Target: the ferric uptake regulation protein from Campylobacterota.

Target sequence: MAYMNSNEIKEELNLKGIKNTKAKSILLHILKSSHAPKDVNTLYEACSKMTSVNLATVYRSLRQFNEKDIVQEFLGSDGVAQYEYIHQGAKSHPHFECETCHQVFCLGELKFEDALYFSNMAKQHKVNSINMTLRGVCDHCQENH

Starting antibody Fv, with heavy chain (HC) and light chain (LC) each numbered sequentially: VH: DVQLKQSGPGLVQPSQSLSITCTVSGFSLTSSNVHWVRQSPGKGLEWLGVILRNGNTRYNAAFISRLTISKDNSKSQVFFKMNSLQANDTGIYYCGRNSHFFKIDYWGQGTSVTVSS VL: DIQMTQTTSSLSASLGDRVTISCRASQDIILRLNWYQQKPDGTVKLLIYYADVLASGVPSRFSGSGSGTDYSLTISNLEQEDIATYFCQQGGRAPFTFGGGTKLEIK

Co-folded model of the target and the binder:
């Protein structure tokens, strides 16, 4: 039986008013351990390695998590939903979008110093999140000009 | 209360551009997505695109060459612009809020657009 | 693109009737199915999402069911205010396509 931190997960689900089932606990663990947004099939495959679950159960669980703001939903460039656990604090992942080919590149997490700089620009306002998209021409499209 | 109010012209000449402003209230554009849908006699309801809470856009491939969606979060406004309108673009254009899943839980009143020749 | 089919384009029923409107997807959409009501004046309202979840403020006489590719909207105890066109929409993959609609009229 694979180890999981069931006490933290049970407490988080209970605080959000979500019934703690084995499938939901495992799905939340997988989401909390992920470093990037994941589509449903990827989450389903990971869940299936740890418990018996069907795809509809994973969709219904993600619906509940999204409704309770446990996970954030993104619309990927392939047109399907991706899900990412909402970690405590105002962390964001800057993106680069090429204006020519429309490819989106993840640039990694904003450094603490840079996040503090943008938060300080808000002066007395409370900053809950920083959303940043850089737009321009990617290296591939520059070669084709 | 959540509202989406639409403005824009009702009559457009062929080859001209359509601009519609969707002004929202009762929610923040930084916490919700806004979809655009049109209804035409020939094709019924068509999903046109979405501007996501983070400012990224996704477009229906059929419209991507002539459609631009943008927003001003501080003014609570979403801007829809479609170029090169033709007679078959006649229809009713809606904006709609999306907070969770890809469902439109609140719709604007619609903007009736006629492309006359 | 996922095609959504509502084979019944119009439907006539009496007050108090139970009516069922069908919607079929061209591929499995795994419960990502929404139902909308469009009134004659053009106003549109979400009724059902995720196949069977009732949207806020929608009367309980509306219900949704289905799985895989086949979905239904059921209206029990039909009322005058239910005169409208009903559309399904898949929310599984963009473009988020709609069915052709089913116009409901009261005899």

All structures and outcomes here are computed predictions, and none is measured in an experiment.

## Candidate 1

HC F102H + LC F96H ranks far lower than the starting design, which remains the reference. Both phenylalanines lie against target Leu75, and HC Phe102 also meets target Glu73 and Ala81. The variant cannot be placed reliably on the target. Smaller, more polar histidines probably suit this hydrophobic patch poorly, though neither change can be blamed alone.

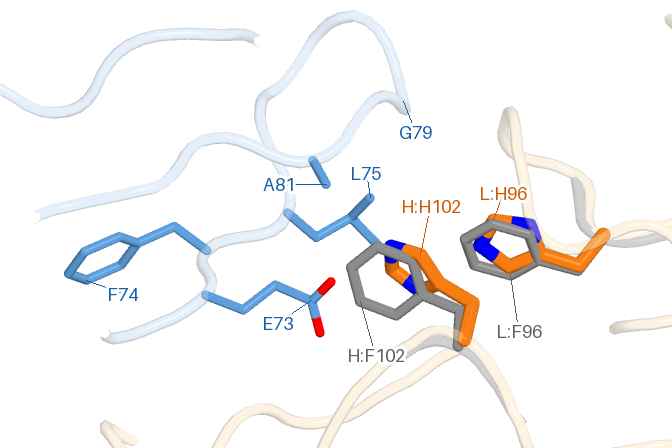
HC F102H + LC F96H overlaid on the reference pose, with old side chains gray, new ones orange, and target residues, including Glu73, Leu75 and Ala81, blue. In every panel, a dashed line is a polar contact in that particular model; only those that persist from model to model count as bonds in the text.

## Candidate 2

With LC L31Q, the design ranks lower. The leucine rests against target Arg60, whereas the glutamine only grazes target Ala56. Farther away, HC Leu52 and LC Phe96 lose their packing against target Leu75. A nonpolar side chain here may help seat the whole Fv, and the leucine stays.

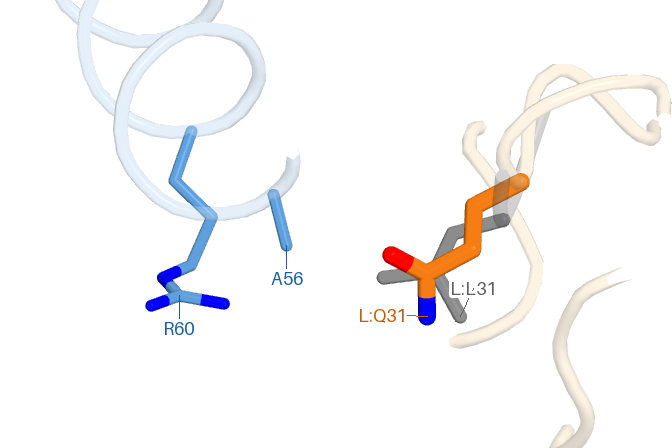
LC L31Q beside target Ala56 and Arg60.

## Candidate 3

HC N56D + LC A51T ranks higher and becomes the reference. HC Asn56 has only marginal contact with target Glu97 and Arg135. The aspartate forms a salt bridge with Arg135, although it also sits near the like charge of Glu97. LC residue 51 makes no consistent target contact in either form. Packing is also gained elsewhere, including HC Leu52 against target Phe74. The salt bridge is a plausible contributor, but the two changes share the credit.

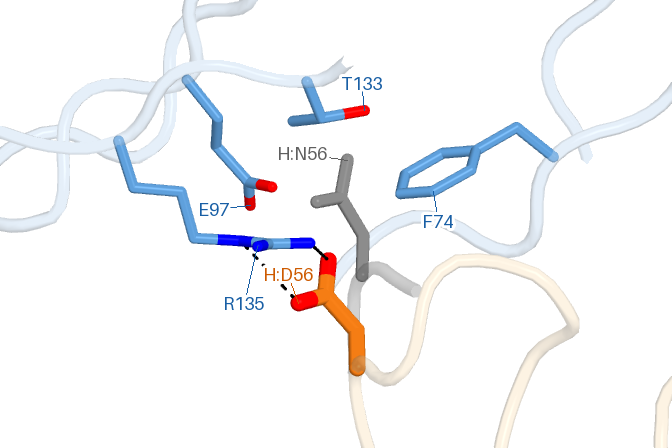
HC N56D among target Phe74, Glu97, Thr133 and Arg135.

## Candidate 4

HC N54L ranks far lower and is dropped. The asparagine sits at the fringe of target Phe74 and Thr133, and the leucine variant yields no dependable pose. Such light contacts do not explain so large a fall. One possibility is that the CDR-H2 loop relies on asparagine for its shape.

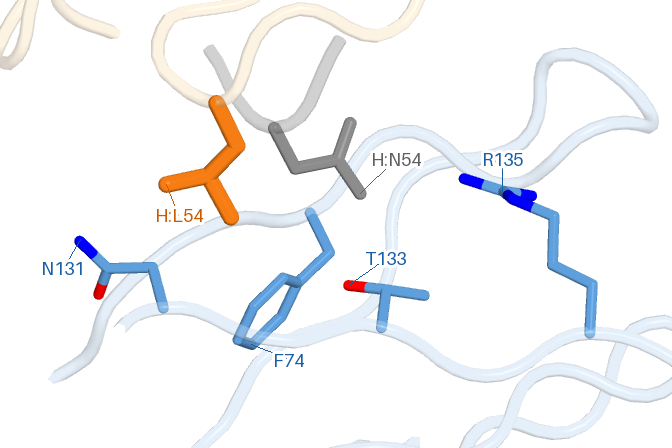
HC N54L near target Phe74, Asn131, Thr133 and Arg135.

## Candidate 5

The next change, HC H100K, ranks higher and is carried forward. The histidine, in CDR-H3, lies against target Asn66 and Glu67 and hydrogen-bonds to the Asn66 backbone. Lysine keeps that bond and trades the packing for a salt bridge with target Asp69. Its reach and positive charge seem to suit this acidic spot, enough to offset the loss of LC Tyr49's bond to target Glu67 and LC Tyr50's contacts with target Arg60.

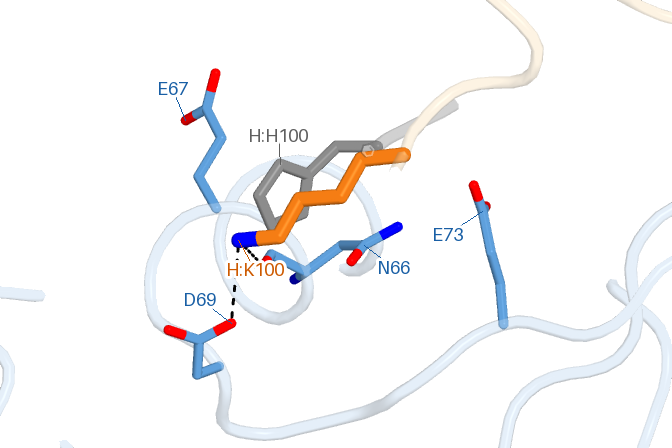
HC H100K with target Asn66, Glu67, Asp69 and Glu73.

## Candidate 6

LC A94V ranks lower, so alanine stays. Both residues touch target Gly79 and form a backbone-to-backbone hydrogen bond with it, and valine also reaches target Leu75. However, HC Leu52 and Asn54 come away from target Phe74, and HC Arg53 loses its bond to the target Glu73 backbone. The branched side chain may gain its local contact by nudging CDR-H2 out of position.

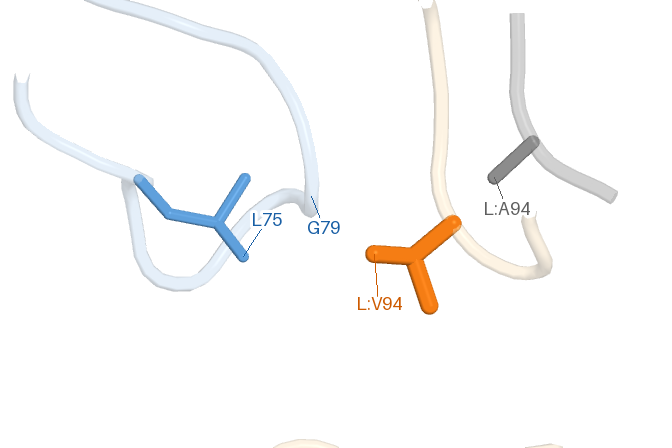
LC A94V next to target Leu75 and Gly79.

## Candidate 7

A design carrying LC I30F ranks higher and takes over as the reference. Isoleucine and phenylalanine both lie against target Leu55 and Tyr59, on a helix, and contacts elsewhere are unchanged. With the same partners, the reason is uncertain, but a broad aromatic ring may cover this hydrophobic surface more fully.

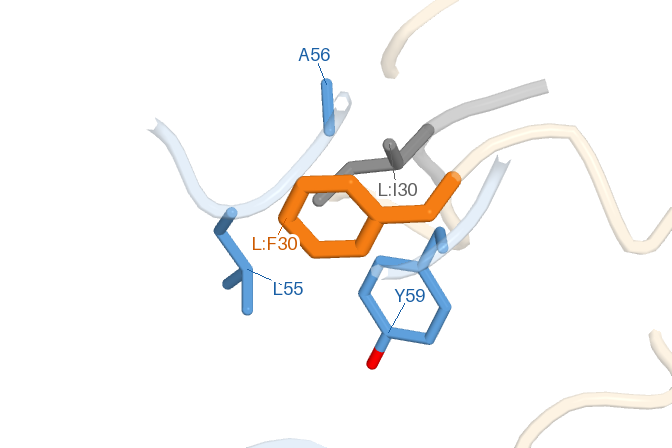
LC I30F with target Leu55, Ala56 and Tyr59.

## Candidate 8

HC F102E ranks far lower than the reference. The phenylalanine fits against target Glu73, Leu75 and Ala81, while the glutamate variant has no trustworthy placement. A likely cause is that the change removes a nonpolar ring and brings a negative charge toward Glu73. It is not kept.

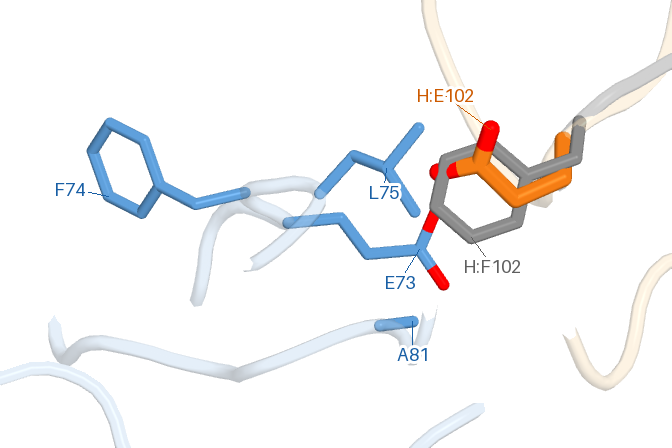
HC F102E with target Glu73, Phe74, Leu75 and Ala81.

## Candidate 9

At the same position, HC F102I ranks lower and is set aside. Isoleucine only brushes target Glu73 and loses the ring's packing against target Leu75 and Ala81. New contacts elsewhere, such as LC Val53 against target Arg63, do not make up the difference. Hydrophobicity alone appears insufficient without the ring's reach.

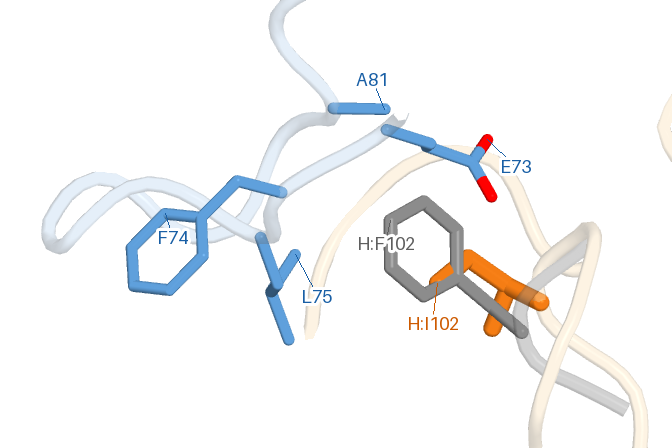
HC F102I near target Glu73, Leu75 and Ala81.

## Candidate 10

HC F102V also ranks lower, leaving Phe102 in place. Like isoleucine, valine retains only a faint contact with target Glu73, while LC Tyr50 gains a bond to the target Tyr59 backbone. Both aliphatic changes cost less than glutamate, which suggests that underfilling this site is more tolerable than putting an acid in it.

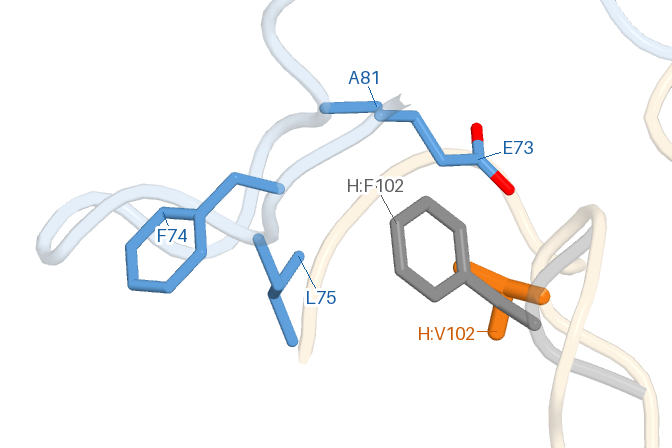
HC F102V alongside target Glu73, Leu75 and Ala81.

## Candidate 11

With HC R58P, the candidate ranks far lower and is discarded. The arginine runs along target Leu75, Gly76 and Ser77 and hydrogen-bonds to the backbone of Leu75 and Gly76. Proline keeps only the packing against Leu75, and HC Leu52 and Asn54 lose target Phe74. Proline cannot donate hydrogen bonds and restricts its own backbone, and either property may contribute.

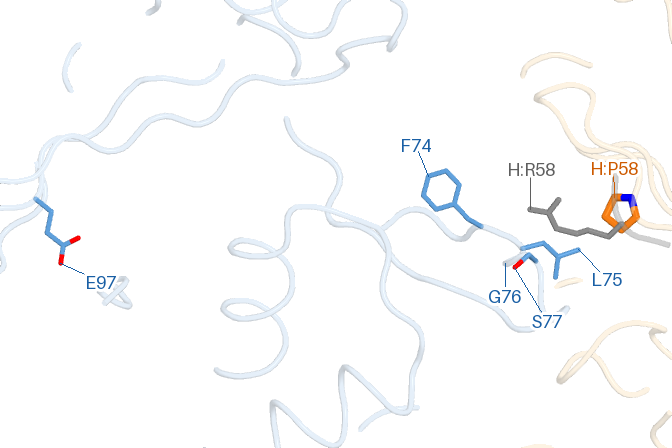
HC R58P by target Phe74, Leu75, Gly76 and Ser77.

## Candidate 12

HC R58W likewise ranks far lower, so arginine is retained. Tryptophan covers target Leu75, Gly76 and Ser77 and extends to Gly79, but it lacks the arginine's backbone hydrogen bonds. Neighboring CDR-H2 residues also lose contacts with target Glu73 and Phe74. Together with the proline result, this suggests that packing cannot replace well-placed hydrogen-bond donors here.

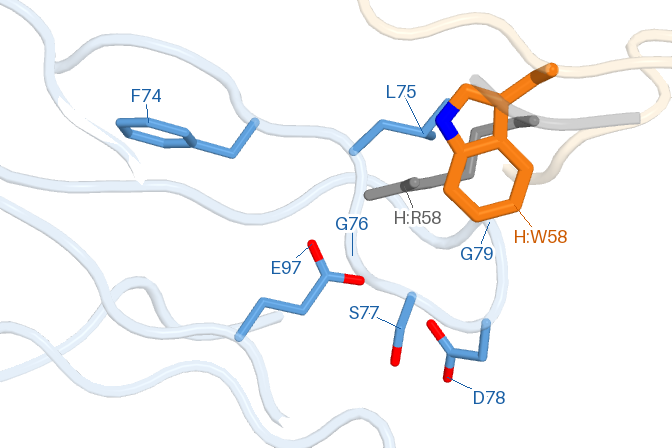
HC R58W with the target stretch from Phe74 to Gly79.

## Candidate 13

HC L52A ranks lower and is not adopted. Leucine sits against target Phe74 and Leu75, whereas alanine has no lasting contact. HC Arg58 also exchanges its bonds to the backbone of target Leu75 and Gly76 for bonding at Ser77. The leucine probably supplies hydrophobic contact and helps keep the arginine aligned with the target strand.

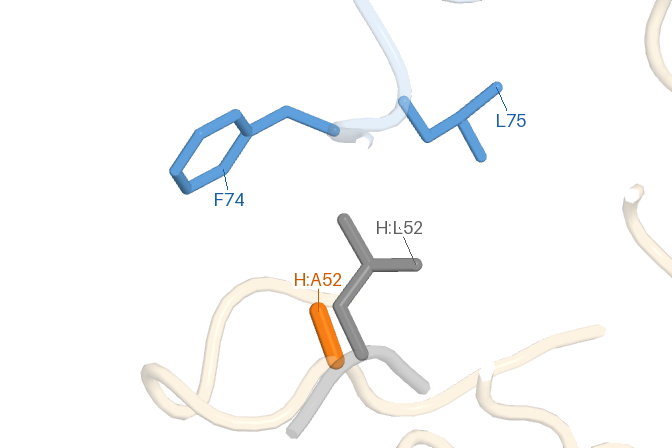
HC L52A opposite target Phe74 and Leu75.

## Candidate 14

The pair HC D56N + LC G92Y ranks lower, and the reference stands. In that reference, HC Asp56 no longer shows its salt bridge and only skims target Phe74. The asparagine hydrogen-bonds to target Glu97 and Arg135. LC Tyr92 packs against target Val80, which the glycine scarcely reaches.

Against these gains, HC Leu52 and Asn54 lose target Phe74, and HC Arg58 loses its packing against target Gly76. CDR-H2 may be shifting away from more useful contacts, but the effects of the two changes cannot be separated.

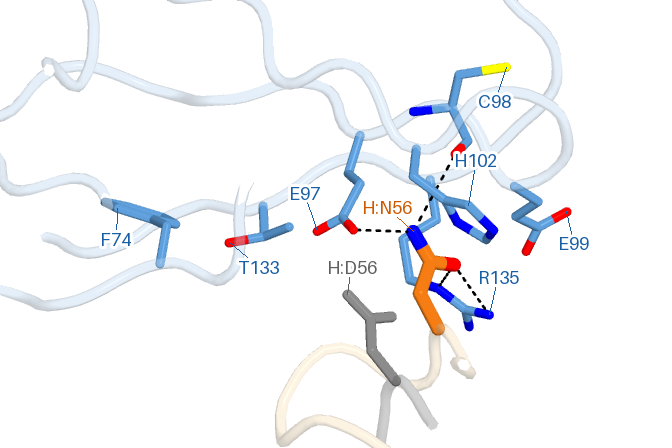
HC D56N among target Phe74, Glu97, His102 and Arg135.

## Candidate 15

LC R32L ranks lower, and the arginine stays. Arginine both lies against target Tyr59 and hydrogen-bonds to it. Leucine preserves the packing but has no polar group in its side chain. As no other contacts change, the missing hydrogen bond is the simplest inferred cause.

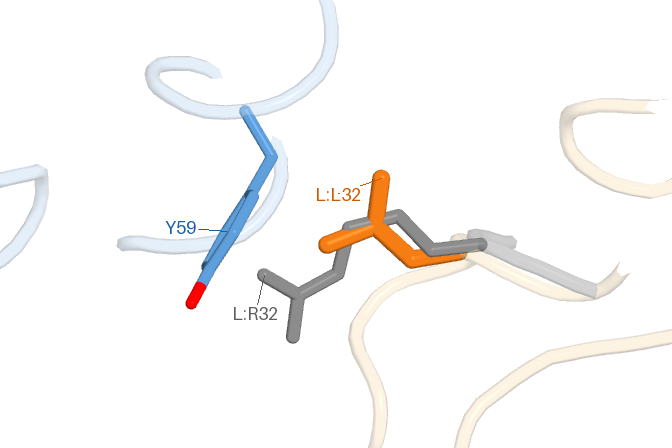
LC R32L beside target Tyr59.

## Candidate 16

Combined, HC R53K + LC R32D ranks far lower, and neither change is kept. HC Arg53 hydrogen-bonds to the target Glu73 backbone, while lysine makes only glancing contact with target Gln72. LC Asp32 loses the arginine's bond and packing with target Tyr59 and finds no regular partner. Losing contacts on both chains may explain the size of the fall, though each change's share is unknown.

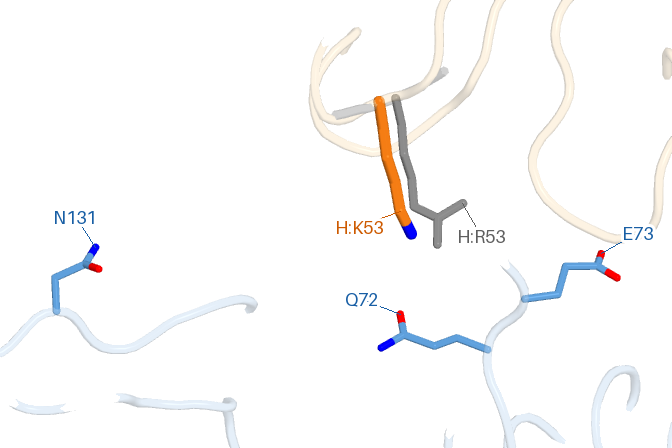
HC R53K near target Gln72, Glu73 and Asn131.

## Candidate 17

LC V53S ranks higher and becomes the reference. Valine hardly meets target Arg63, whereas serine hydrogen-bonds to it, and the backbone of LC Tyr50 gains a bond to the same arginine. A small hydroxyl side chain plausibly lets the charged end of Arg63 settle against CDR-L2.

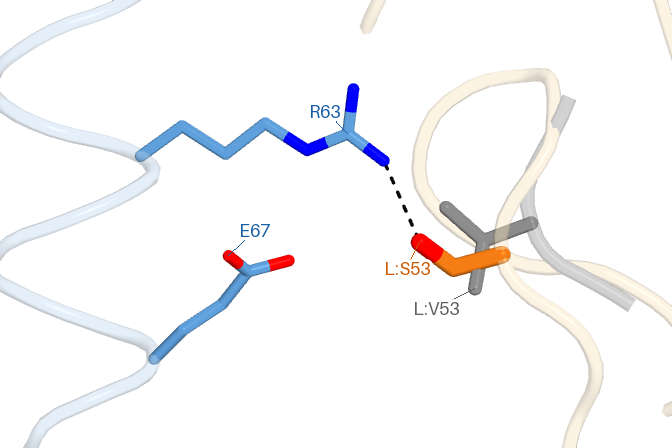
LC V53S with target Arg63 and Glu67.

## The resulting design

Candidate 17 is the best design overall and ranks far higher than the start, with a confidently predicted interface. It carries HC N56D + HC H100K + LC I30F + LC A51T + LC V53S.

Final sequence: VH: DVQLKQSGPGLVQPSQSLSITCTVSGFSLTSSNVHWVRQSPGKGLEWLGVILRNGDTRYNAAFISRLTISKDNSKSQVFFKMNSLQANDTGIYYCGRNSKFFKIDYWGQGTSVTVSS VL: DIQMTQTTSSLSASLGDRVTISCRASQDIFLRLNWYQQKPDGTVKLLIYYTDSLASGVPSRFSGSGSGTDYSLTISNLEQEDIATYFCQQGGRAPFTFGGGTKLEIK

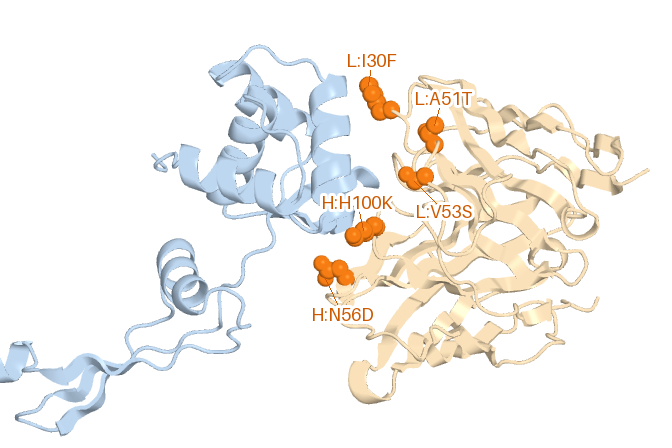
The whole final complex, with the target pale blue, the binder pale orange and the side chains that differ from the start as orange spheres.

## What the predictions favor

The modelled interface centers on the target strands and loop from Gln72 to Ala81. Around target Phe74 and Leu75, the predictions favor sizable nonpolar side chains: phenylalanine at HC 102 and leucine at HC 52. LC Phe96 joins this cluster, although it is never changed alone. The target backbone here appears to call for hydrogen-bond donors, supplied by HC Arg58 and, on less direct evidence, HC Arg53. Nearby, HC Asn54 and LC Ala94 are each preferred to the more hydrophobic replacement tried.

Along the target helix, the favored residues are an aromatic at LC 30 against Leu55 and Tyr59, arginine at LC 32 against Tyr59, and a small polar residue at LC 53 facing Arg63. HC Phe101, LC Tyr50 and LC Asp52 also engage Arg63 but are untested. Just past the helix, lysine at HC 100 complements target Asp69. HC Asp56 and LC Thr51 are supported only as a pair.

The predictions argue against an acidic or smaller side chain at HC 102, trimming HC Leu52, glutamine in place of LC Leu31, and trading the hydrogen bonds of HC Arg58 or LC Arg32 for packing alone. They also caution against judging a change by its own new contacts: several candidates add some, yet rank lower while CDR-H2 loses its packing against target Phe74.